# Nanobody variants against ribosomal RNA small subunit methyltransferase G

The target was ribosomal RNA small subunit methyltransferase G from Cyanophyceae.

Target sequence: MPFSDLPNAAEIWQNTLAWQPNEQQQQKFAAFYQAMLTANSQFNLTRITDAKDFWEKHLWDALSGIQPWLTDLTLNPGALVVDIGSGAGVPGIPVALARPDWQVTLLEARRKKVSFLESLPQLLGLTNVNAVWSRAEDYHPQASFDLALVRAVGNIQQCLHFALPLVKPGGLVILYRGQFQASDNHDLEKELSHWQATLEQVLSWQTPLTGGTRHCLLIRRPGHAPRPH

Starting nanobody, numbered sequentially along the chain: EVQLVESGGGVVQPGGSLRLSCAASGFTFSPYPMYWYRQAAGIERELIARINRVGETAYVDSVKGRFTISRDNSENTMYLQMNSLRAEDTGLYYCAALEFLSRPFSFRQYWGQGTLVTVSS

A model of the two together, with the target as the first chain:
């Protein structure tokens, strides 16, 4: 079944994220959309099939979490990134497309989803993506990523349980959330204390097409042991 | 401590020009990415122009071709040249900067207090 092309959203990209895809990136975003629609016709990969919903909920939302590092490729060069519970490849694939110098691991426990994820590097011409069929707690080596991305993986306690052990000491976890109130959020405070982790930043957004509320929580794993001298 | 101070706002007729400045202090010698935002009454702040660490610039469509962002690293100052001003350009203009820290994926964001631009006959 034919679907319309992704929205031409250059002004929205610039107004919200201070960034826009180049021509090749836009073509790869469209190819990702088509690959997802094809896989979804064969098994229920995602409920999102409309082009505007895909653009906002998968492309824009994914990149919102890394906004500070979108426009300057000299920042965090060659970073090792894990997308925990990647599902249809979000946020991991959009991030890999926007930062081709980062090495993105798509971690997914469900075999059919992993098979889809394994097809994407060739379909999209990506050399910086690797799909891994594993539960997060079974992944080795631990403490090896600079950055972990987590979207739609249960509550905050579960997200941090999966993500904090996978990042290096001093590494960063980004949690993609909808509604979030920093004040009086006792569950978050409890989990931060438990892990001795720090909430360094909260990126707050209004979704550009639907006007909804989105947040990205930037959570720092405690730093390294003192350097040997 | 990093401080950003805007200047150059004022009242101007439609079709006129203004040049805004944003002086930064407390930065290291490395340039930061810097931004101009605009806020009209009753509306959320919106990004209108940016300049990254290597000097590449970008603009929203509503100001493209009329506004020019530039930076003088020796003076630690960013500018916004605004030409062909329109009534809808009226608002508070803020500069912002991101200070990237040595720890990976670490930054601070700084804001100026704003300078008012009024475009009216």
């Amino acid at each position: 079944m034919p679907f319309s092309d992704l929205p031409n959203a250059a002004e929205i990209w610039q107004n919200t994220l201070a960034w826009q895809p180049n021509e090749q990136q836009q073509q790869k975003f469209a190819a990702f959309y088509q690959a997802m629609l094809t896989a979804n016709s064969q098994f229920n990969l995602t409920r999102i099939t409309d082009a505007k919903d895909f653009w906002e909920k998968h492309l824009w939302d994914a990149l919102s979490g890394i906004q500070p590092w979108l426009t300057d490729l000299t920042l965090n060069p060659g970073a090792l990134v894990v997308d925990i519970g990647s599902g249809a490849g979000v946020p991991g694939i959009p991030v890999a497309l926007a930062r081709p110098d980062w090495q993105v691991t798509l971690l997914e426990a469900r075999r059919k989803k992993v098979s889809f994820l394994e097809s994407l590097p060739q379909l999209l011409g990506l050399t910086n993506v690797n799909a891994v069929w594993s539960r997060a707690e079974d992944y080795h080596p631990q403490a090896s990523f600079d950055l972990a991305l987590v979207r739609a993986v249960g509550n905050i306690q579960q997200c941090l349980h999966f993500a904090l052990p996978l990042v290096k000491p001093g590494g960063l976890v980004i949690l993609y959330r909808g509604q979030f109130q920093a004040s009086d959020n006792h569950d978050l405070e409890k989990e931060l204390s438990h892990w001795q982790a720090t909430l360094e930043q909260v990126l707050s957004w209004q979704t550009p097409l639907t006007g909804g509320t989105r947040h990205c929580l930037l959570i720092r794993r405690p730093g390294h042991a003192p350097r040997p001298h | 401590e990093v401080q950003l101070v805007e200047s150059g706002g004022g009242v101007v007729q439609p079709g006129g020009s203004l040049r805004l400045s944003c002086a930064a202090s407390g930065f290291t010698f490395s340039p930061y990415p810097m931004y101009w935002y605009r806020q009209a009454a009753g509306i959320e702040r919106e990004l209108i122009a940016r300049i990254n660490r290597v000097g590449e610039t970008a603009y929203v469509d509503s100001v493209k071709g009329r506004f020019t962002i530039s930076r003088d690293n020796s003076e630690n100052t960013m500018y916004l040249q605004m030409n062909s001003l329109r009534a809808e350009d009226t608002g508070l203009y803020y500069c912002a900067a991101l200070e990237f820290l040595s720890r990976p994926f670490s930054f601070r964001q700084y804001w100026g207090q704003g300078t008012l631009v009024t475009v009216s006959s």

All structures and outcomes were computed rather than measured, with each effect judged by comparing predicted interfaces.

## The CDR3 loop and binder position 50

The first candidate swapped R to A at position 50, F to P at position 100 and F to V at position 105, and was predicted to bind far more weakly than the starting design, which remained the incumbent. Binder R50 had hydrogen-bonded to the backbone of target A18, while F100 lay against target P68, W69 and L75. Binder F105 had filled a largely hydrophobic pocket that included target W69, W102, L147 and L172. The candidate could not be placed reliably, and no single swap could be blamed.

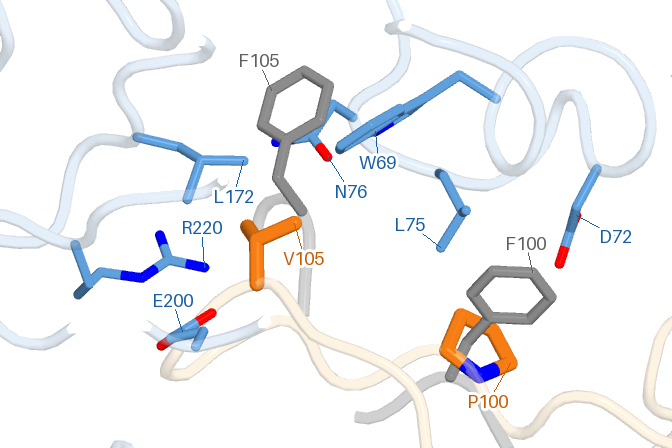
F to V at position 105 and F to P at position 100 are shown near target W69, L75 and L172, with old side chains gray, new ones orange and target residues blue. Dashes in these pictures mark polar contacts in a single prediction; some don't hold up in repeat predictions, and the text doesn't count them.

Combining R to G at position 50, P to K at position 104 and F to R at position 105 was computed to be strongly unfavorable. In the incumbent, the backbones of binder P104 and F105 hydrogen-bonded to target R220. No dependable pose emerged, plausibly in part because the swaps brought positive charge toward that arginine and the nonpolar pocket.

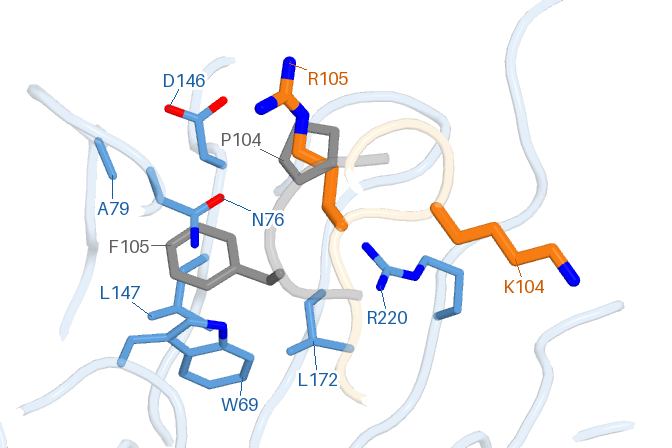
F to R at position 105 and P to K at position 104 are overlaid on the incumbent's pose near target W69, D146 and R220.

Swapping R to G at position 50 and F to L at position 105 was predicted to impair binding severely. Leucine kept the hydrophobic character of F105 without its broad ring, and glycine removed the side chain that had reached target A18. Either loss could have left the binding mode uncertain.

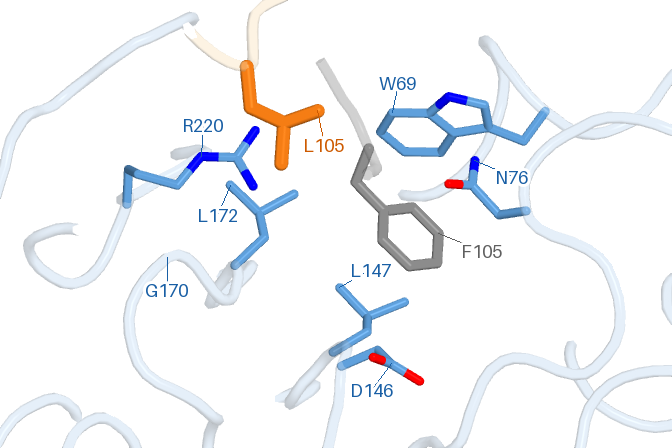
F to L at position 105 is overlaid on the incumbent's pose among target W69, L147 and L172.

A candidate with R to T at position 103, F to I at position 105 and F to V at position 107 was predicted to bind much more weakly. Binder R103 had rested against target R220, and F107 against target P68, W69, Q201 and L218. The smaller branched residues probably could not cover these surfaces, although no trustworthy pose was available to confirm this.

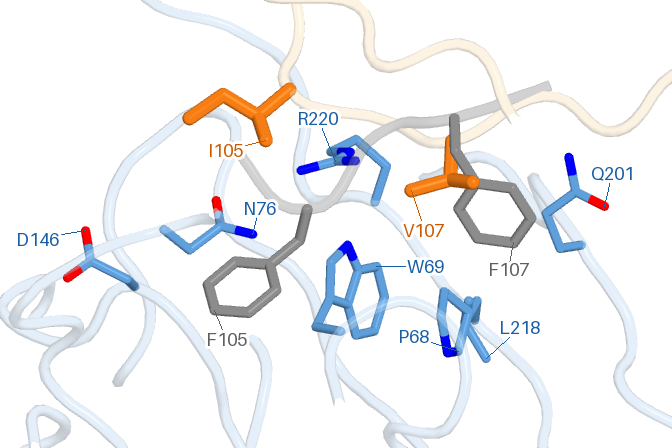
F to I at position 105 and F to V at position 107 are overlaid on the incumbent's pose near target P68, W69 and L218.

## Polar CDR2 residues and the CDR3 aromatics

Changing R to S at position 53 left predicted binding about the same, and the incumbent was kept. The salt bridge from binder R53 to target D72 gave way to a glancing contact. That ion pair apparently contributed little, as often happens when water competes for charged groups.

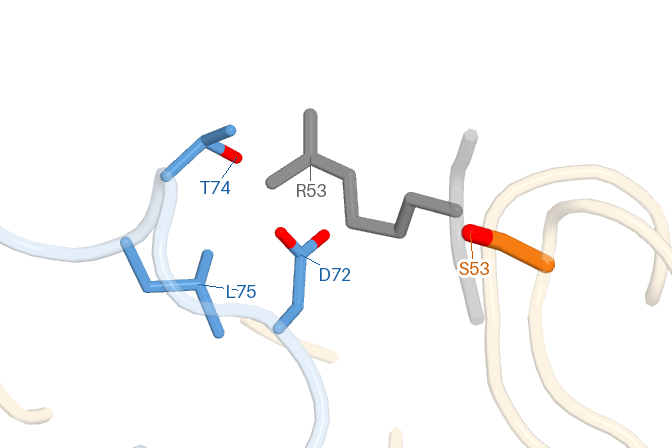
R to S at position 53 is shown beside target D72, T74 and L75.

On its own, F to G at position 100 was computed to be highly unfavorable. It removed the ring that covered target P68, W69 and L75, and the binder no longer had a well-defined placement. Lost hydrophobic contact and a more flexible loop were both plausible causes.

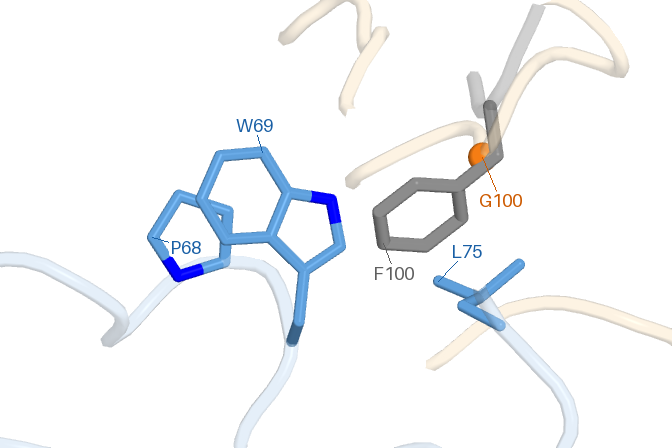
F to G at position 100 is shown against target P68, W69 and L75.

Together, R to E at position 103, F to W at position 105 and F to Y at position 107 were predicted to impair binding greatly. Keeping aromatic residues at both sites was not enough to preserve a credible pose. Tryptophan may have been too large for the pocket that held F105, but the charge reversal near target E200 and R220 could also have mattered.

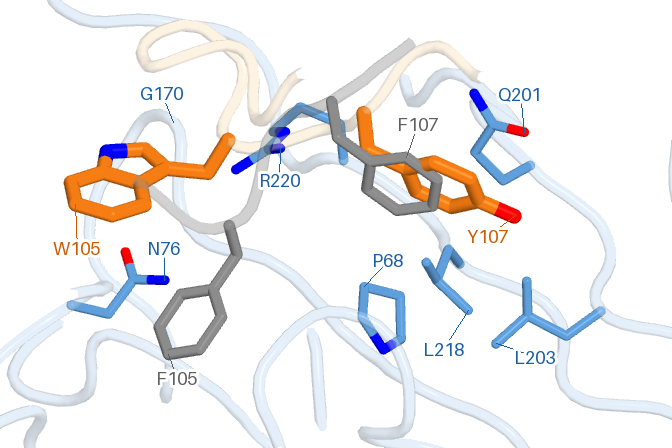
F to W at position 105 and F to Y at position 107 are overlaid on the incumbent's pose near target P68, N76 and Q201.

With N to S at position 52, the nanobody was predicted to bind more weakly. Binder N52 had only grazed target T71, and serine made no persistent contact. Binder R50 also stopped packing against target A18, suggesting that the asparagine helped position CDR2.

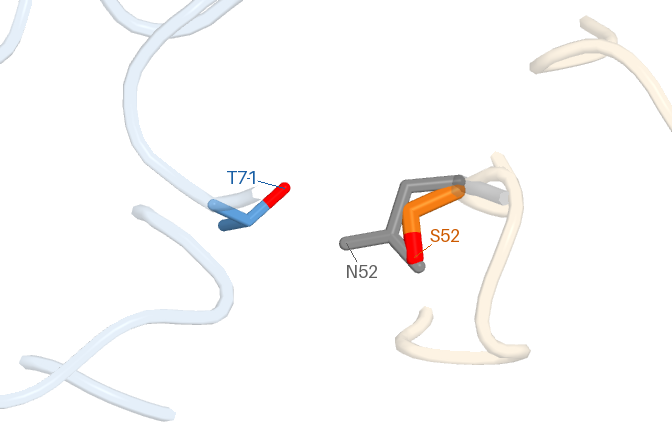
N to S at position 52 is shown near target T71, with the old binder laid onto the new pose.

The swaps R to I at position 50, F to N at position 105 and F to V at position 107 were computed to be very unfavorable. Isoleucine could not supply the side-chain hydrogen bond to target A18, asparagine was small and polar for the pocket, and valine offered less surface to target P68 and W69. These explanations remained tentative because the complex was poorly defined.

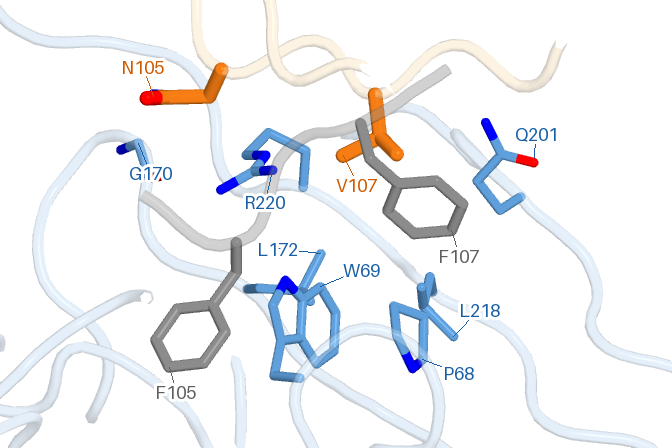
F to N at position 105 and F to V at position 107 are overlaid on the incumbent's pose near target W69, L172 and L218.

## Residues flanking the CDR3 aromatics

Pairing Y to H at position 59 with R to D at position 103 was predicted to impair binding sharply. Binder Y59 had made no stable target contact, whereas R103 had lain against target R220 despite their like charges. An acidic residue might have seemed a natural partner for that arginine, but target E200 was also nearby and could have repelled it. The candidate lacked a reliable pose, and an indirect effect of H59 could not be excluded.

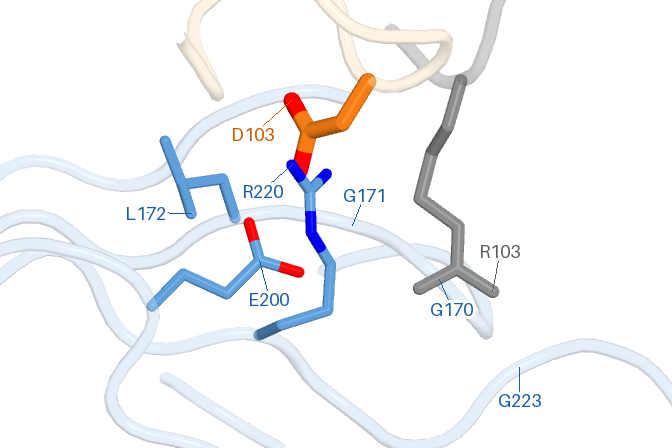
R to D at position 103 is overlaid on the incumbent's pose near target E200 and R220.

L to N at position 98 with F to Y at position 107 was computed to be roughly neutral, and neither swap was retained. Binder position 98 lost its contact with target P68. Binder Y107 no longer packed against target L218, but still met target P68, W69 and Q201 and kept the backbone hydrogen bond to Q201. This tolerance suggested that tyrosine was not the main problem in its earlier combination with E103 and W105.

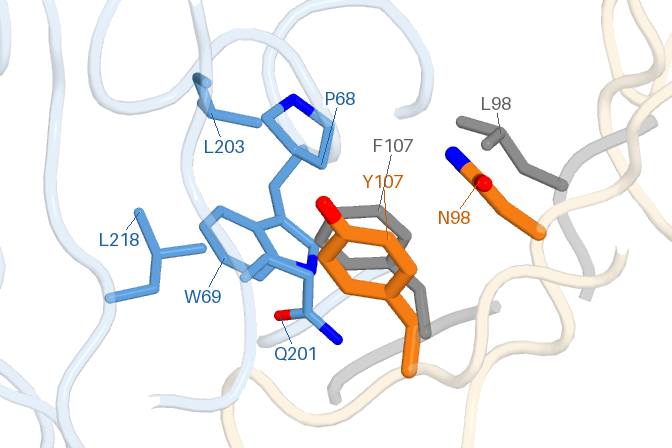
F to Y at position 107 and L to N at position 98 are shown with target P68, W69, Q201 and L218.

A candidate carrying R to Q at position 53, F to L at position 105 and S to F at position 106 was predicted to bind far more weakly. Binder S106 had lightly brushed target W69, E200 and R220, and the new contacts could not be assigned with confidence. Since position 53 had tolerated serine, an underfilled pocket at 105 or added bulk at 106 seemed the likelier cause.

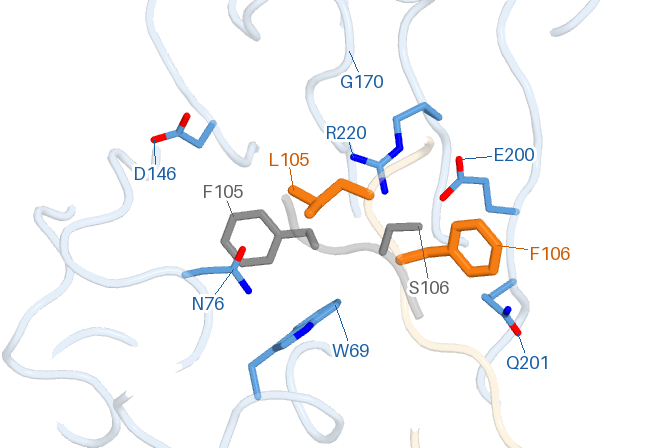
F to L at position 105 and S to F at position 106 are overlaid on the incumbent's pose near target W69, E200 and R220.

## The surfaces around target A18 and P68

Swapping A to L at position 58 was predicted to improve binding, and this candidate became the incumbent. Alanine had scarcely reached target Q14, whereas leucine settled against both Q14 and A18 of the target. The longer nonpolar side chain probably filled space that alanine had left open.

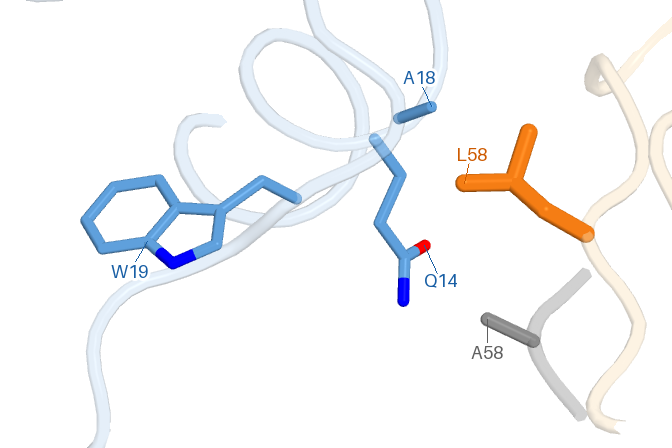
A to L at position 58 is shown beside target Q14, A18 and W19.

Adding Y to S at position 32 and L to I at position 98 was computed to be favorable, and both swaps were carried forward. Neither residue at binder position 32 engaged the target steadily. Binder L98 had no lasting contact in the incumbent either, and isoleucine only skimmed target Q67. The contacts did not explain the gain.

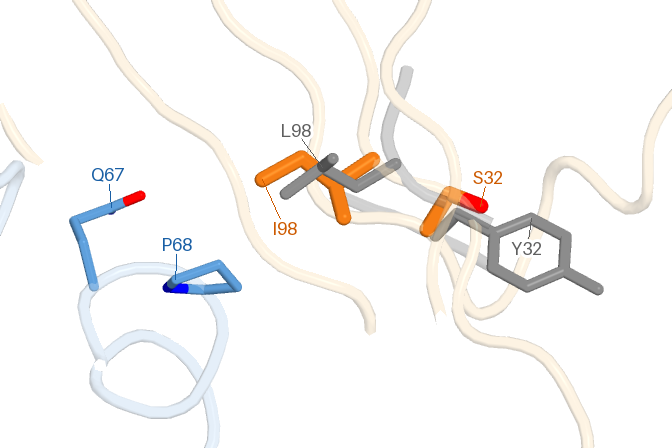
L to I at position 98 and Y to S at position 32 are shown with target Q67 and P68.

The candidate with F to I at position 100 was predicted to bind more weakly than the incumbent. Isoleucine still met target L75 but lost P68 and W69, suggesting that the ring was needed to span the patch. Elsewhere, binder R50 and N52 gained contacts with target T71 and D72, respectively, while binder V60 lost target N15. F100 was retained.

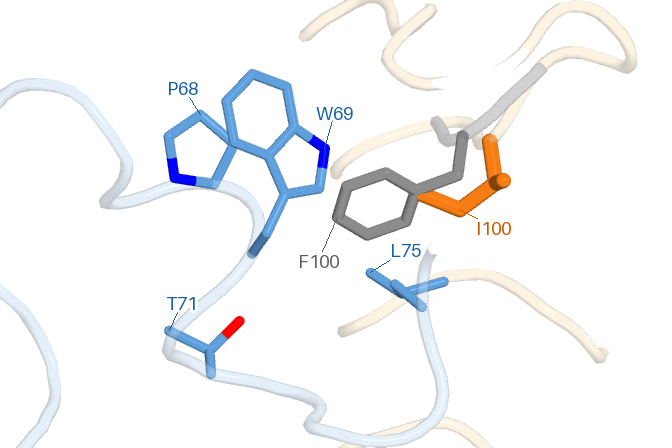
F to I at position 100 is shown against target P68, W69, T71 and L75.

## The edges near target R220 and Q67

E to R at position 56 with R to G at position 103 was predicted to impair binding, so the incumbent stood. Binder position 56 had no consistent contact before or after, while glycine gave up the packing against target R220. Binder S106 gained a hydrogen bond to that arginine and binder E44 met target Q206, but L58 lost target Q14. The packing of R103 may have outweighed its charge repulsion, although the swaps were not separated.

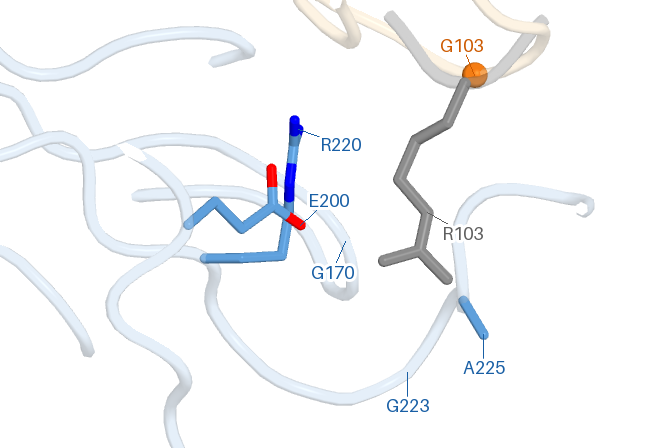
R to G at position 103 is shown near target G170, E200 and R220.

With P to A at position 33, I to R at position 98 and S to D at position 106, the nanobody was predicted to bind more tightly, and all three swaps were kept. Binder R98 hydrogen-bonded to target Q67 and lay against P68, a role suited to a long side chain with a polar tip. Binder A33 lost a faint contact with target T71, and D106 sat near the like charge of target E200. In CDR2, R50 now packed against target T71, and N52 bonded to the T71 backbone and met target D72. Binder V60 lost target N15, while binder D61 was no longer close to the like-charged target E11. The gain could have come from R98, the CDR2 adjustment or both.

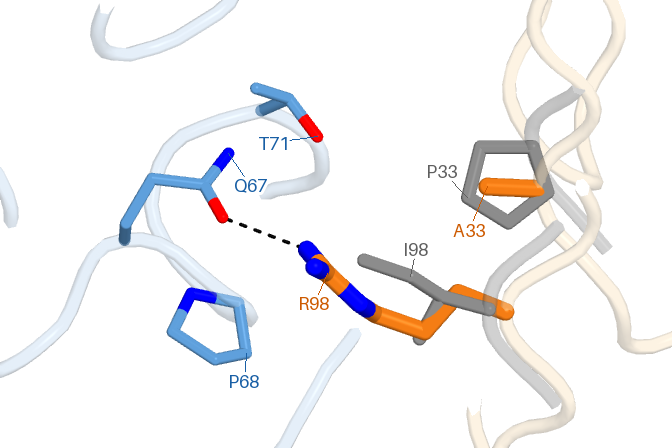
I to R at position 98 and P to A at position 33 are shown with target Q67, P68 and T71.

## The whole interface

The best design was predicted to bind far more tightly than the start. It differed by Y to S at position 32, P to A at position 33, A to L at position 58, L to R at position 98 and S to D at position 106, and its interface was modelled with confidence.

Final sequence: EVQLVESGGGVVQPGGSLRLSCAASGFTFSPSAMYWYRQAAGIERELIARINRVGETLYVDSVKGRFTISRDNSENTMYLQMNSLRAEDTGLYYCAAREFLSRPFDFRQYWGQGTLVTVSS

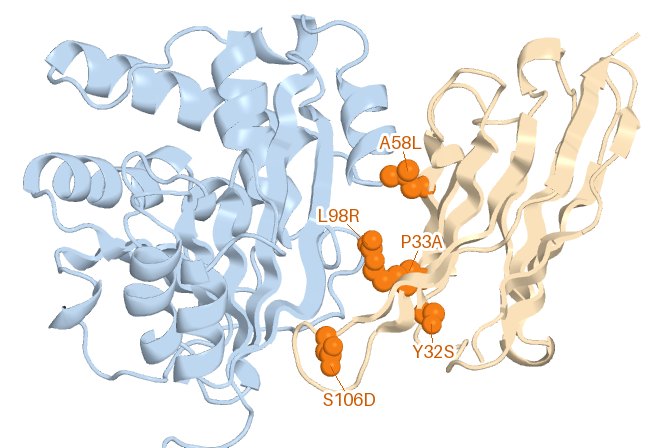
The whole complex is shown with the target pale blue, the binder pale orange and side chains that differ from the start as orange spheres.

The predictions favored an aromatic CDR3 gathered around target W69. Phenylalanine at binder position 100 had the most direct support, since both glycine and isoleucine were unfavorable as single swaps. Every candidate that replaced F105 fared far worse, although each also carried other swaps. Position 107 appeared to accept phenylalanine or tyrosine.

Around this core, the predictions favored leucine at binder position 58 against target Q14 and A18, and asparagine at position 52 beside target T71. Arginine at positions 50, 98 and 103 was supported only by combined swaps. In the final model, these residues bonded to the target's A18 backbone, Q67 and E200, respectively, the last through a salt bridge. The salt bridge from binder position 53 appeared dispensable. The predictions argued against removing the CDR3 rings, changing the size or polarity of residue 105, and making position 103 acidic merely because target R220 lay nearby.